Target, 50S ribosomal protein L7ae from a Bacillota bacterium: MDDRLLQFLGIAWRARAMIVGEYPCLSAIRAGRGSLLILAQDASANTADRLQAAANYRSIPCIVTRSKAQLGRAIGQNQRVALLVTDRNFARKLEELARE

Starting binder: SNNSKDPLQVLAELEIGNIIVVVARERNSDGTFTIYIAVTKEDEDGERDITLTELPLKKDVDDEKEKEKVKKLIRKVLKDDPDVAEAIIEKLFA

Predicted structure:
């Protein structure tokens, strides 16, 4: 089964269009940065609530998808609970792939 | 991955100075292809200017006419950095 979403996340990472990790993402969102938040399905309730609330306040869309393990592997790292896409064109493509 | 053939593949990437180029290919469900060219330029303050350009192809990039379309687009998107353009072309097709 193809996972085009995870593969395109890897491209966004390689293109430097991404901020990685719970606290870097939260800090960037609070500063008004970011185009799309990707949040792992197995994030703790506390982590999910904080990141989603911050993104909502800044009108940054959030997609809850995949596991921490899957998101980490997509960018060649271990578990990652949050990825913040910082480029509009990558964000639009990723939102499109997430609806498939 | 043990579950599937990935339709999206990074064909080449490089970083030269403040410029990062990623070229990827998607095999579409209708048998056509899309080439993605991401060019990132980072300034001295760490600000990034990113472009993402798409090129539809009827055949894969091993076709000589499709190769030329890809080369032309790379040279266009990197018109201000021709050595970077030629470096990524060499990495793709050497």
């Amino acid at each position: 089964m193809d996972d085009r979403l995870l593969q395109f996340l890897g491209i966004a990472w390689r293109a430097r269009a991404m901020i990685v990790g719970e606290y870097p993402c939260l800090s960037a969102i609070r500063a008004g940065r970011g185009s799309l938040l990707i949040l792992a399905q197995d994030a703790s309730a506390n982590t999910a609530d904080r990141l989603q609330a911050a993104a909502n306040y800044r009108s940054i869309p959030c997609i809850v998808t995949r596991s921490k393990a899957q998101l980490g592997r997509a960018i060649g790292q271990n578990q990652r609970v949050a990825l913040l896409v910082t480029d509009r064109n990558f964000a639009r493509k990723l939102e499109e792939l997430a609806r498939e | 991955s043990n579950n599937s053939k990935d339709p999206l593949q990074v064909l080449a990437e490089l970083e030269i100075g403040n410029i990062i180029v990623v070229v990827a290919r998607e095999r579409n469900s209708d048998g056509t292809f899309t080439i993605y060219i991401a060019v990132t330029k980072e300034d001295e303050d760490g600000e990034r200017d990113i472009t993402l350009t798409e090129l539809p192809l009827k055949k894969d990039v091993d076709d000589e006419k499709e190769k030329e379309k890809v080369k032309k687009l790379i040279r266009k998107v990197l018109k201000d950095d021709p050595d970077v353009a030629e470096a990524i072309i060499e990495k793709l097709f050497a």

All structures and binding outcomes described here are computed, not measured.

## Design 1

The starting binder receives D6→E + R48→K. Its loop residue D6 hydrogen-bonds to target Q7 near target D2, while R48 lies against target R16 and bonds to its backbone. Predicted binding is stronger, and this becomes the baseline. E6 keeps the Q7 bond and K48 still touches R16, although binder L8 loses its backbone bond to Q7. Relief of like-charge repulsion at either site may explain the gain.

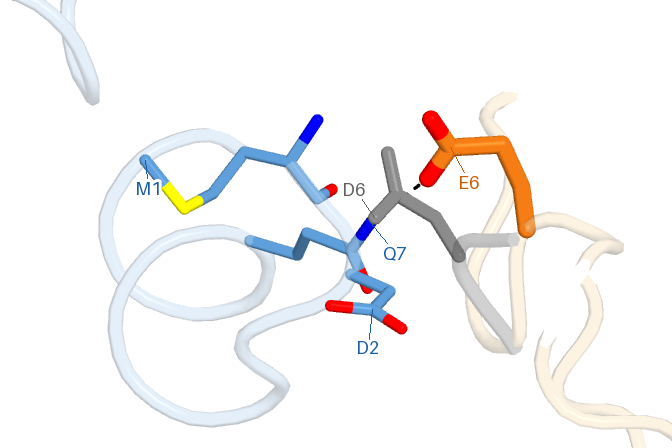
D6→E near target M1, D2 and Q7, with the old side chain gray, the new one orange and target residues blue. Throughout, dashed lines are the polar contacts of just the one model drawn; the discussion ignores those that don't recur across predictions.

## Design 2

P7→A + Y36→F alters a loop proline touching target D2 and a strand 3 tyrosine that contacts target F8 and hydrogen-bonds to target K93. Predicted binding is essentially unchanged, so the baseline stays. A7 touches target R4 instead, and F36 keeps both neighbors without the hydrogen bond, suggesting that the hydroxyl is dispensable.

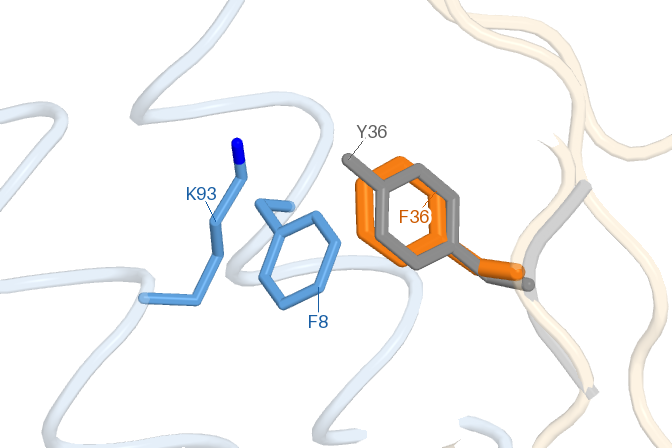
Y36→F beside target F8 and K93.

## Design 3

In E13→V + A38→I, the original strand 1 glutamate forms a salt bridge with target R14, and the strand 3 alanine rests on target F90. The design is predicted to bind worse and is dropped. V13 only grazes R14, while I38 adds target A15. The lost bridge or crowding by isoleucine could be responsible.

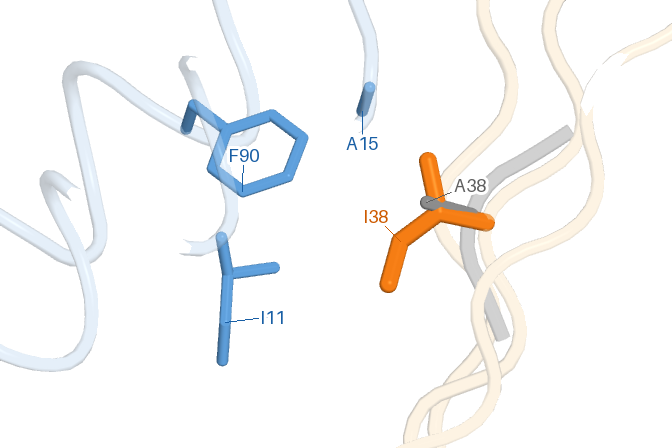
A38→I among target I11, A15 and F90.

## Design 4

V10→K + T40→V replaces a strand 1 valine lying against target R14 and a strand 3 threonine hydrogen-bonded to the backbone of target A15. Predicted binding is much weaker, and neither swap is kept. K10 brings positive charge near R14, and V40 touches A15 but has no hydroxyl to bond with. Both changes plausibly hurt.

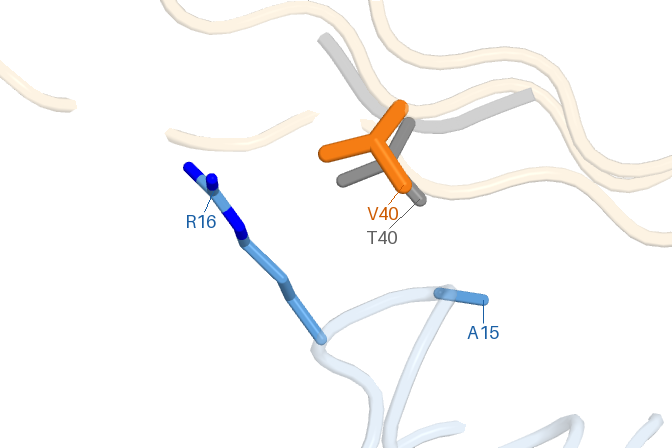
T40→V beside target A15 and R16.

## Design 5

Binder E6 hydrogen-bonds to target Q7, and I20 on strand 2 leans on target R16. With E6→Y + I20→D, binding is far less likely by the model, and the baseline stands. Y6 loses the bond and only brushes target D2, while D20 forms a salt bridge with R16. That bridge may not repay the lost bond and nonpolar packing.

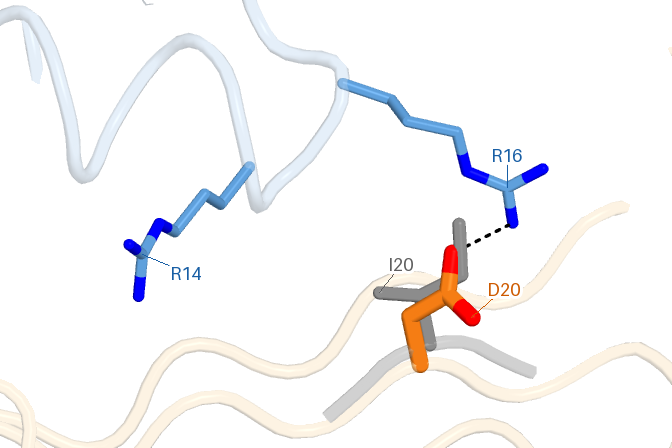
I20→D near target R14 and R16.

## Design 6

S29→M + L52→A changes a loop serine with no lasting target contact and a strand 4 leucine touching target F8, N89 and F90. The result is predicted to bind much worse and is discarded. M29 finds no stable partner. A52 gains a backbone bond to N89 but no longer reaches F8, so reduced hydrophobic packing is the likelier cause.

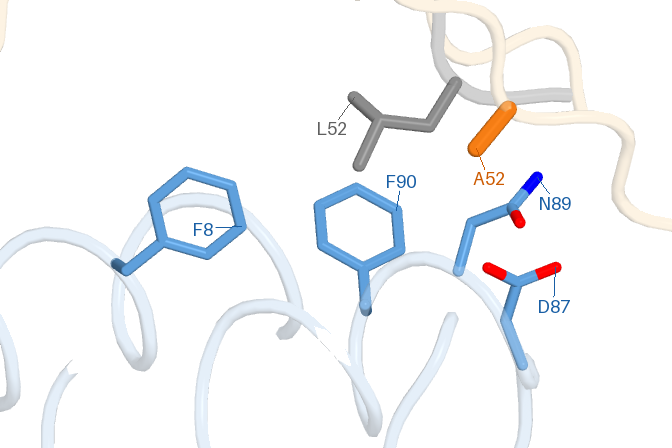
L52→A with target F8, D87, N89 and F90.

## Design 7

S29→K + Y36→F revisits the unengaged serine and the tyrosine contacting target F8 and K93. Predicted binding strengthens, making this the baseline. K29 skims target R4, F36 keeps its packing without the K93 bond, and binder L8 regains its backbone bond to target Q7. Since Y36→F brings no gain alongside P7→A, K29 may contribute, though its contacts do not explain how.

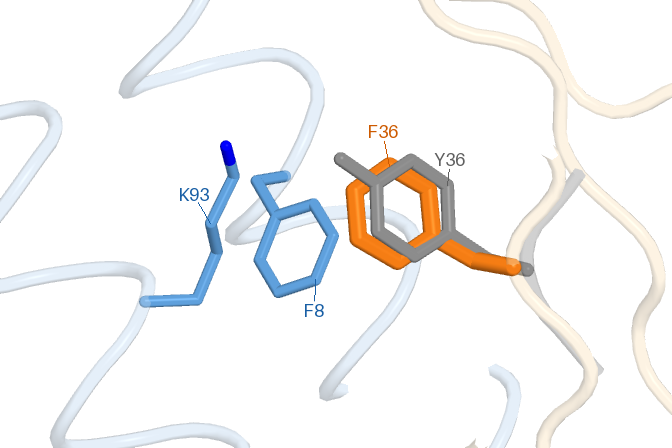
Y36→F shown against target F8 and K93.

## Design 8

I20→Y + E26→K affects two strand 2 residues: I20 touches target R16, and E26 forms salt bridges with target R4 and K93. The model makes binding much less likely, so both swaps are dropped. Y20 still meets R16 and K26 touches R4, but both bridges disappear. Reversing charge between two basic residues is probably costly, even though binder E54 now pairs with K93.

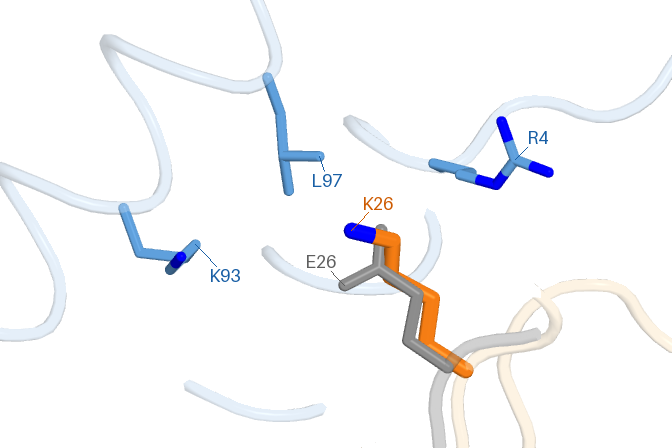
E26→K near target R4, K93 and L97.

## Design 9

Before P7→Y + K48→V, the proline contacts target D2 and R4, and the strand 4 lysine lies along target R16. Predicted binding weakens, leaving the baseline in place. Y7 retains only R4, and V48 hardly reaches R16. Binder E42 gains a bridge to R16, but this may be outweighed as binder E6 and V22 lose their links to target Q7 and A15, respectively.

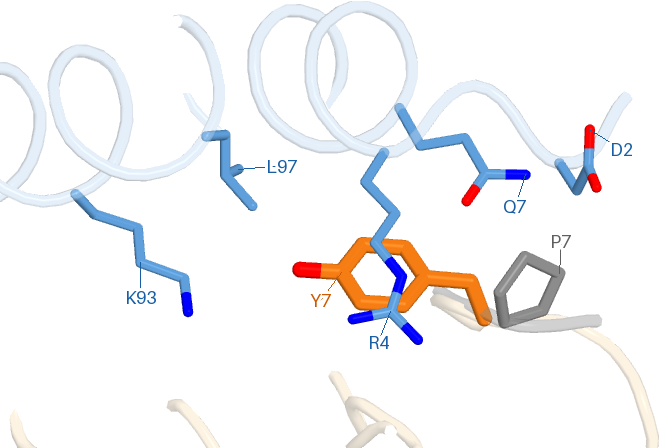
P7→Y with target D2, R4, Q7, K93 and L97.

## Design 10

E6→D + E13→R replaces one glutamate bonded to target Q7 and another paired with target R14. This design is predicted to bind far worse and is set aside. D6 loses the bond while remaining near acidic target D2. R13 bonds to the R14 backbone but forfeits the salt bridge and approaches target R16, suggesting an electrostatic penalty.

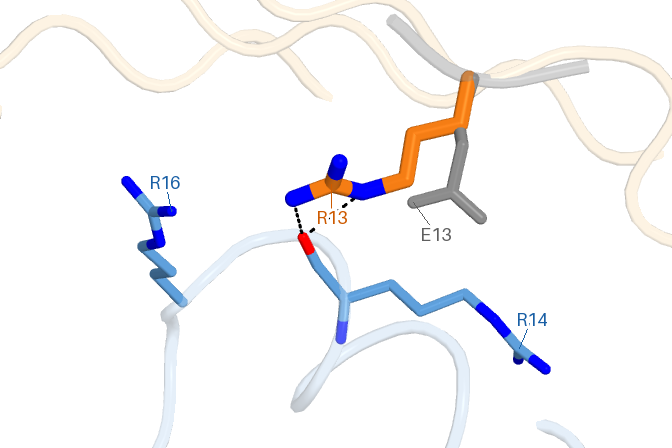
E13→R beside target R14 and R16.

## Design 11

L8→F + K29→R changes a strand 1 leucine contacting target Q7, F8 and I11, and the lysine skimming target R4. The design is predicted to bind better and becomes the baseline. Binder F8 keeps the leucine's contacts and adds target R4, K93 and L97, probably filling the space between target helices more fully. R29 bridges to target E100 despite nearby R4, so either swap could contribute.

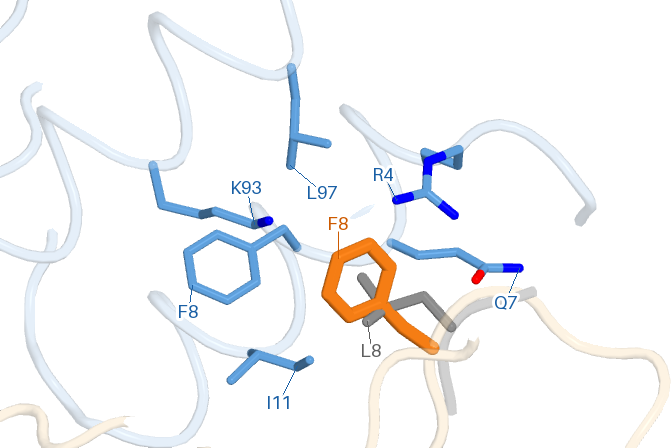
L8→F among target R4, Q7, F8, I11, K93 and L97.

## Design 12

K48→M + L52→Y modifies strand 4, where K48 meets target R16 and L52 meets target N89 and F90. Predicted binding is about the same, and the baseline is retained. Both new residues preserve those contacts, and Y52 also reaches target F8. These positions appear to tolerate other long or bulky side chains that maintain the packing.

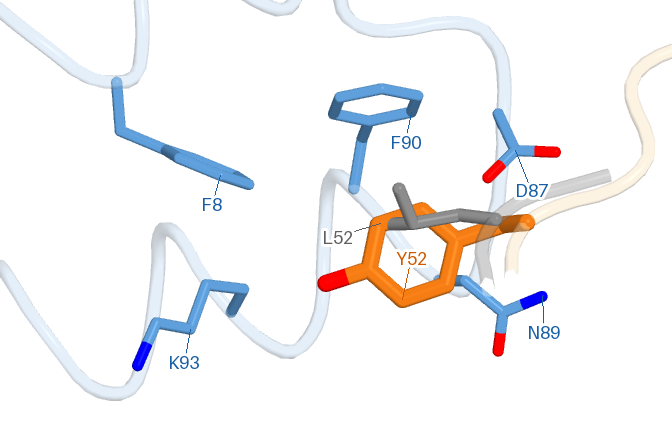
L52→Y with target F8, D87, N89, F90 and K93.

## Design 13

E26→L + K48→R exchanges the glutamate bridging target R4 and K93 and the lysine against target R16. Binding is less likely by the model, and neither swap carries forward. L26 touches R4 without either bridge, and binder F8 loses K93. R48 bonds to the R16 backbone, which apparently does not compensate.

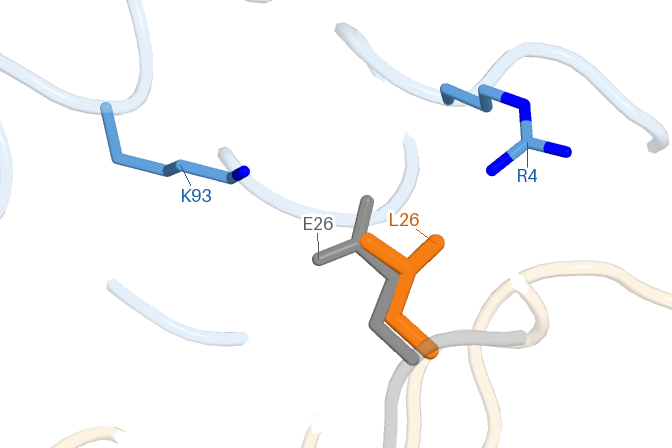
E26→L beside target R4 and K93.

## Design 14

In P7→A + R29→K, the outgoing proline touches target D2, R4 and Q7, and the arginine pairs with target E100. Predicted binding holds steady, so the baseline remains. A7 touches only R4, and K29 keeps the E100 bridge. Either basic residue seems adequate, pointing to binder F8 as the likelier source of the gain in design 11.

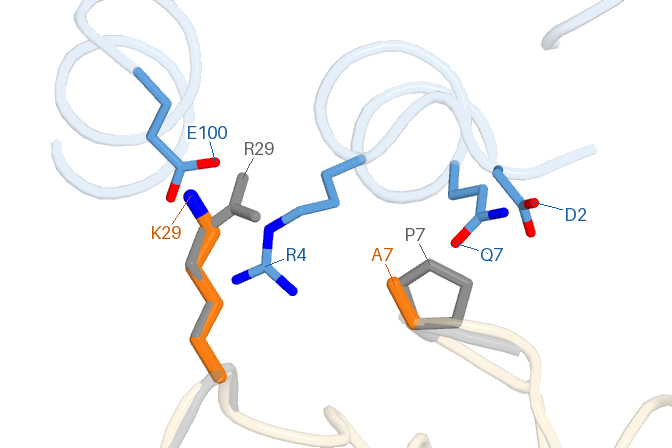
P7→A + R29→K with target D2, R4, Q7 and E100.

## Design 15

E26→L + L52→Q replaces the partner of target R4 and K93 together with the leucine on target N89 and F90. Predicted binding is far weaker, and the pair is discarded. Both bridges vanish again, as does the contact of binder F8 with K93, and Q52 retains only F90. The larger drop than in design 13 suggests that polar glutamine suits this aromatic patch poorly, although position 48 also differs.

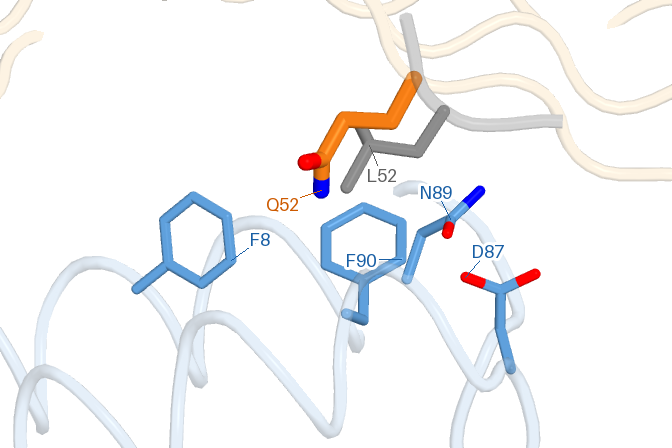
L52→Q near target F8, D87, N89 and F90.

## Design 16

F8→D + T40→S changes the binder ring seated between target helices and the threonine bonded to target A15. By the model, the design is much less likely to bind, and it is dropped. The binder shifts position, D8 holds no lasting contact, and S40 only grazes target A15 and R16. Putting a charge in a largely hydrophobic site probably drives the disruption.

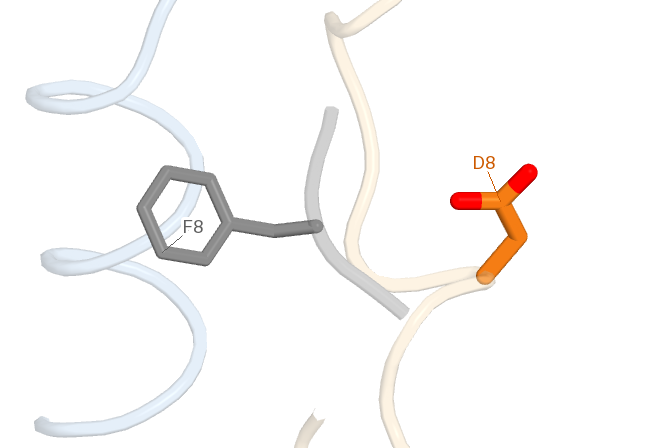
F8→D with the old binder overlaid on the new pose and no target residue close enough to draw.

## Design 17

F8→L + V22→T alters the same binder ring and a strand 2 valine resting on target R14 and A15. Predicted binding weakens sharply, so the baseline is kept. L8 contacts only target Q7, F8 and I11 and lacks the backbone bond to Q7, while T22 scarcely meets target I11 and R14. Reduced packing at both sites is a plausible cause.

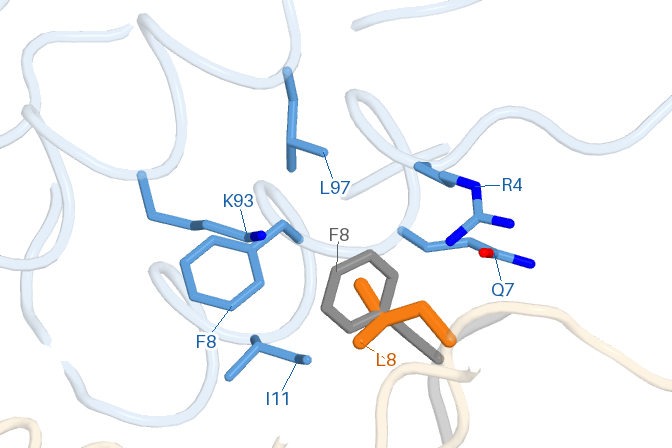
F8→L among target R4, Q7, F8, I11, K93 and L97.

## What the predictions favor

The best overall is design 11, carrying D6→E + L8→F + S29→R + Y36→F + R48→K. It is predicted to bind far better than the starting binder, with a confidently modelled interface.

Final binder: SNNSKEPFQVLAELEIGNIIVVVARERNRDGTFTIFIAVTKEDEDGEKDITLTELPLKKDVDDEKEKEKVKKLIRKVLKDDPDVAEAIIEKLFA

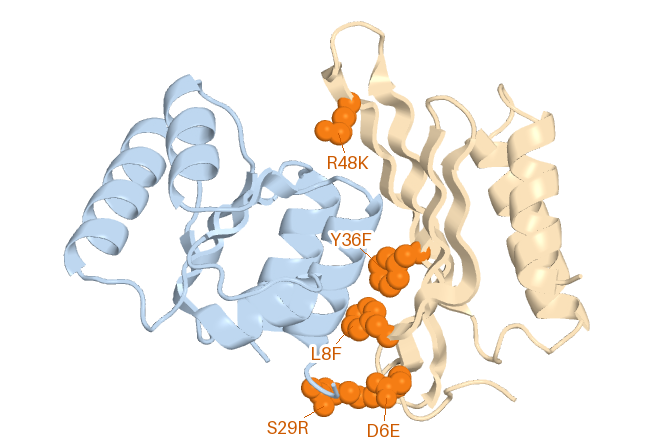
The final complex, with the target pale blue, the binder pale orange and side chains that differ from the start as orange spheres.

The predictions favor a binder sheet that presents nonpolar side chains to the target's helices, though paired swaps make individual roles uncertain. This means phenylalanine at binder position 8, an aromatic ring at 36, and leucine or tyrosine at 52, supported by V10, I20, V22 and a small A38.

Around this core, the model favors binder glutamates at 13, facing target R14, and at 26, facing target R4 and K93. Binder E6 and T40 supply hydrogen bonds to target Q7 and A15. Lysine or arginine at 29 can reach target E100, and lysine or methionine at 48 covers target R16.

Changes to avoid, judging by weaker predicted binding, include removing or reversing the charges at binder positions 13 and 26, adding charge at 8, 10 or 20, and placing alanine or glutamine at 52. A new salt bridge or hydrogen bond does not reliably make up for contacts lost elsewhere.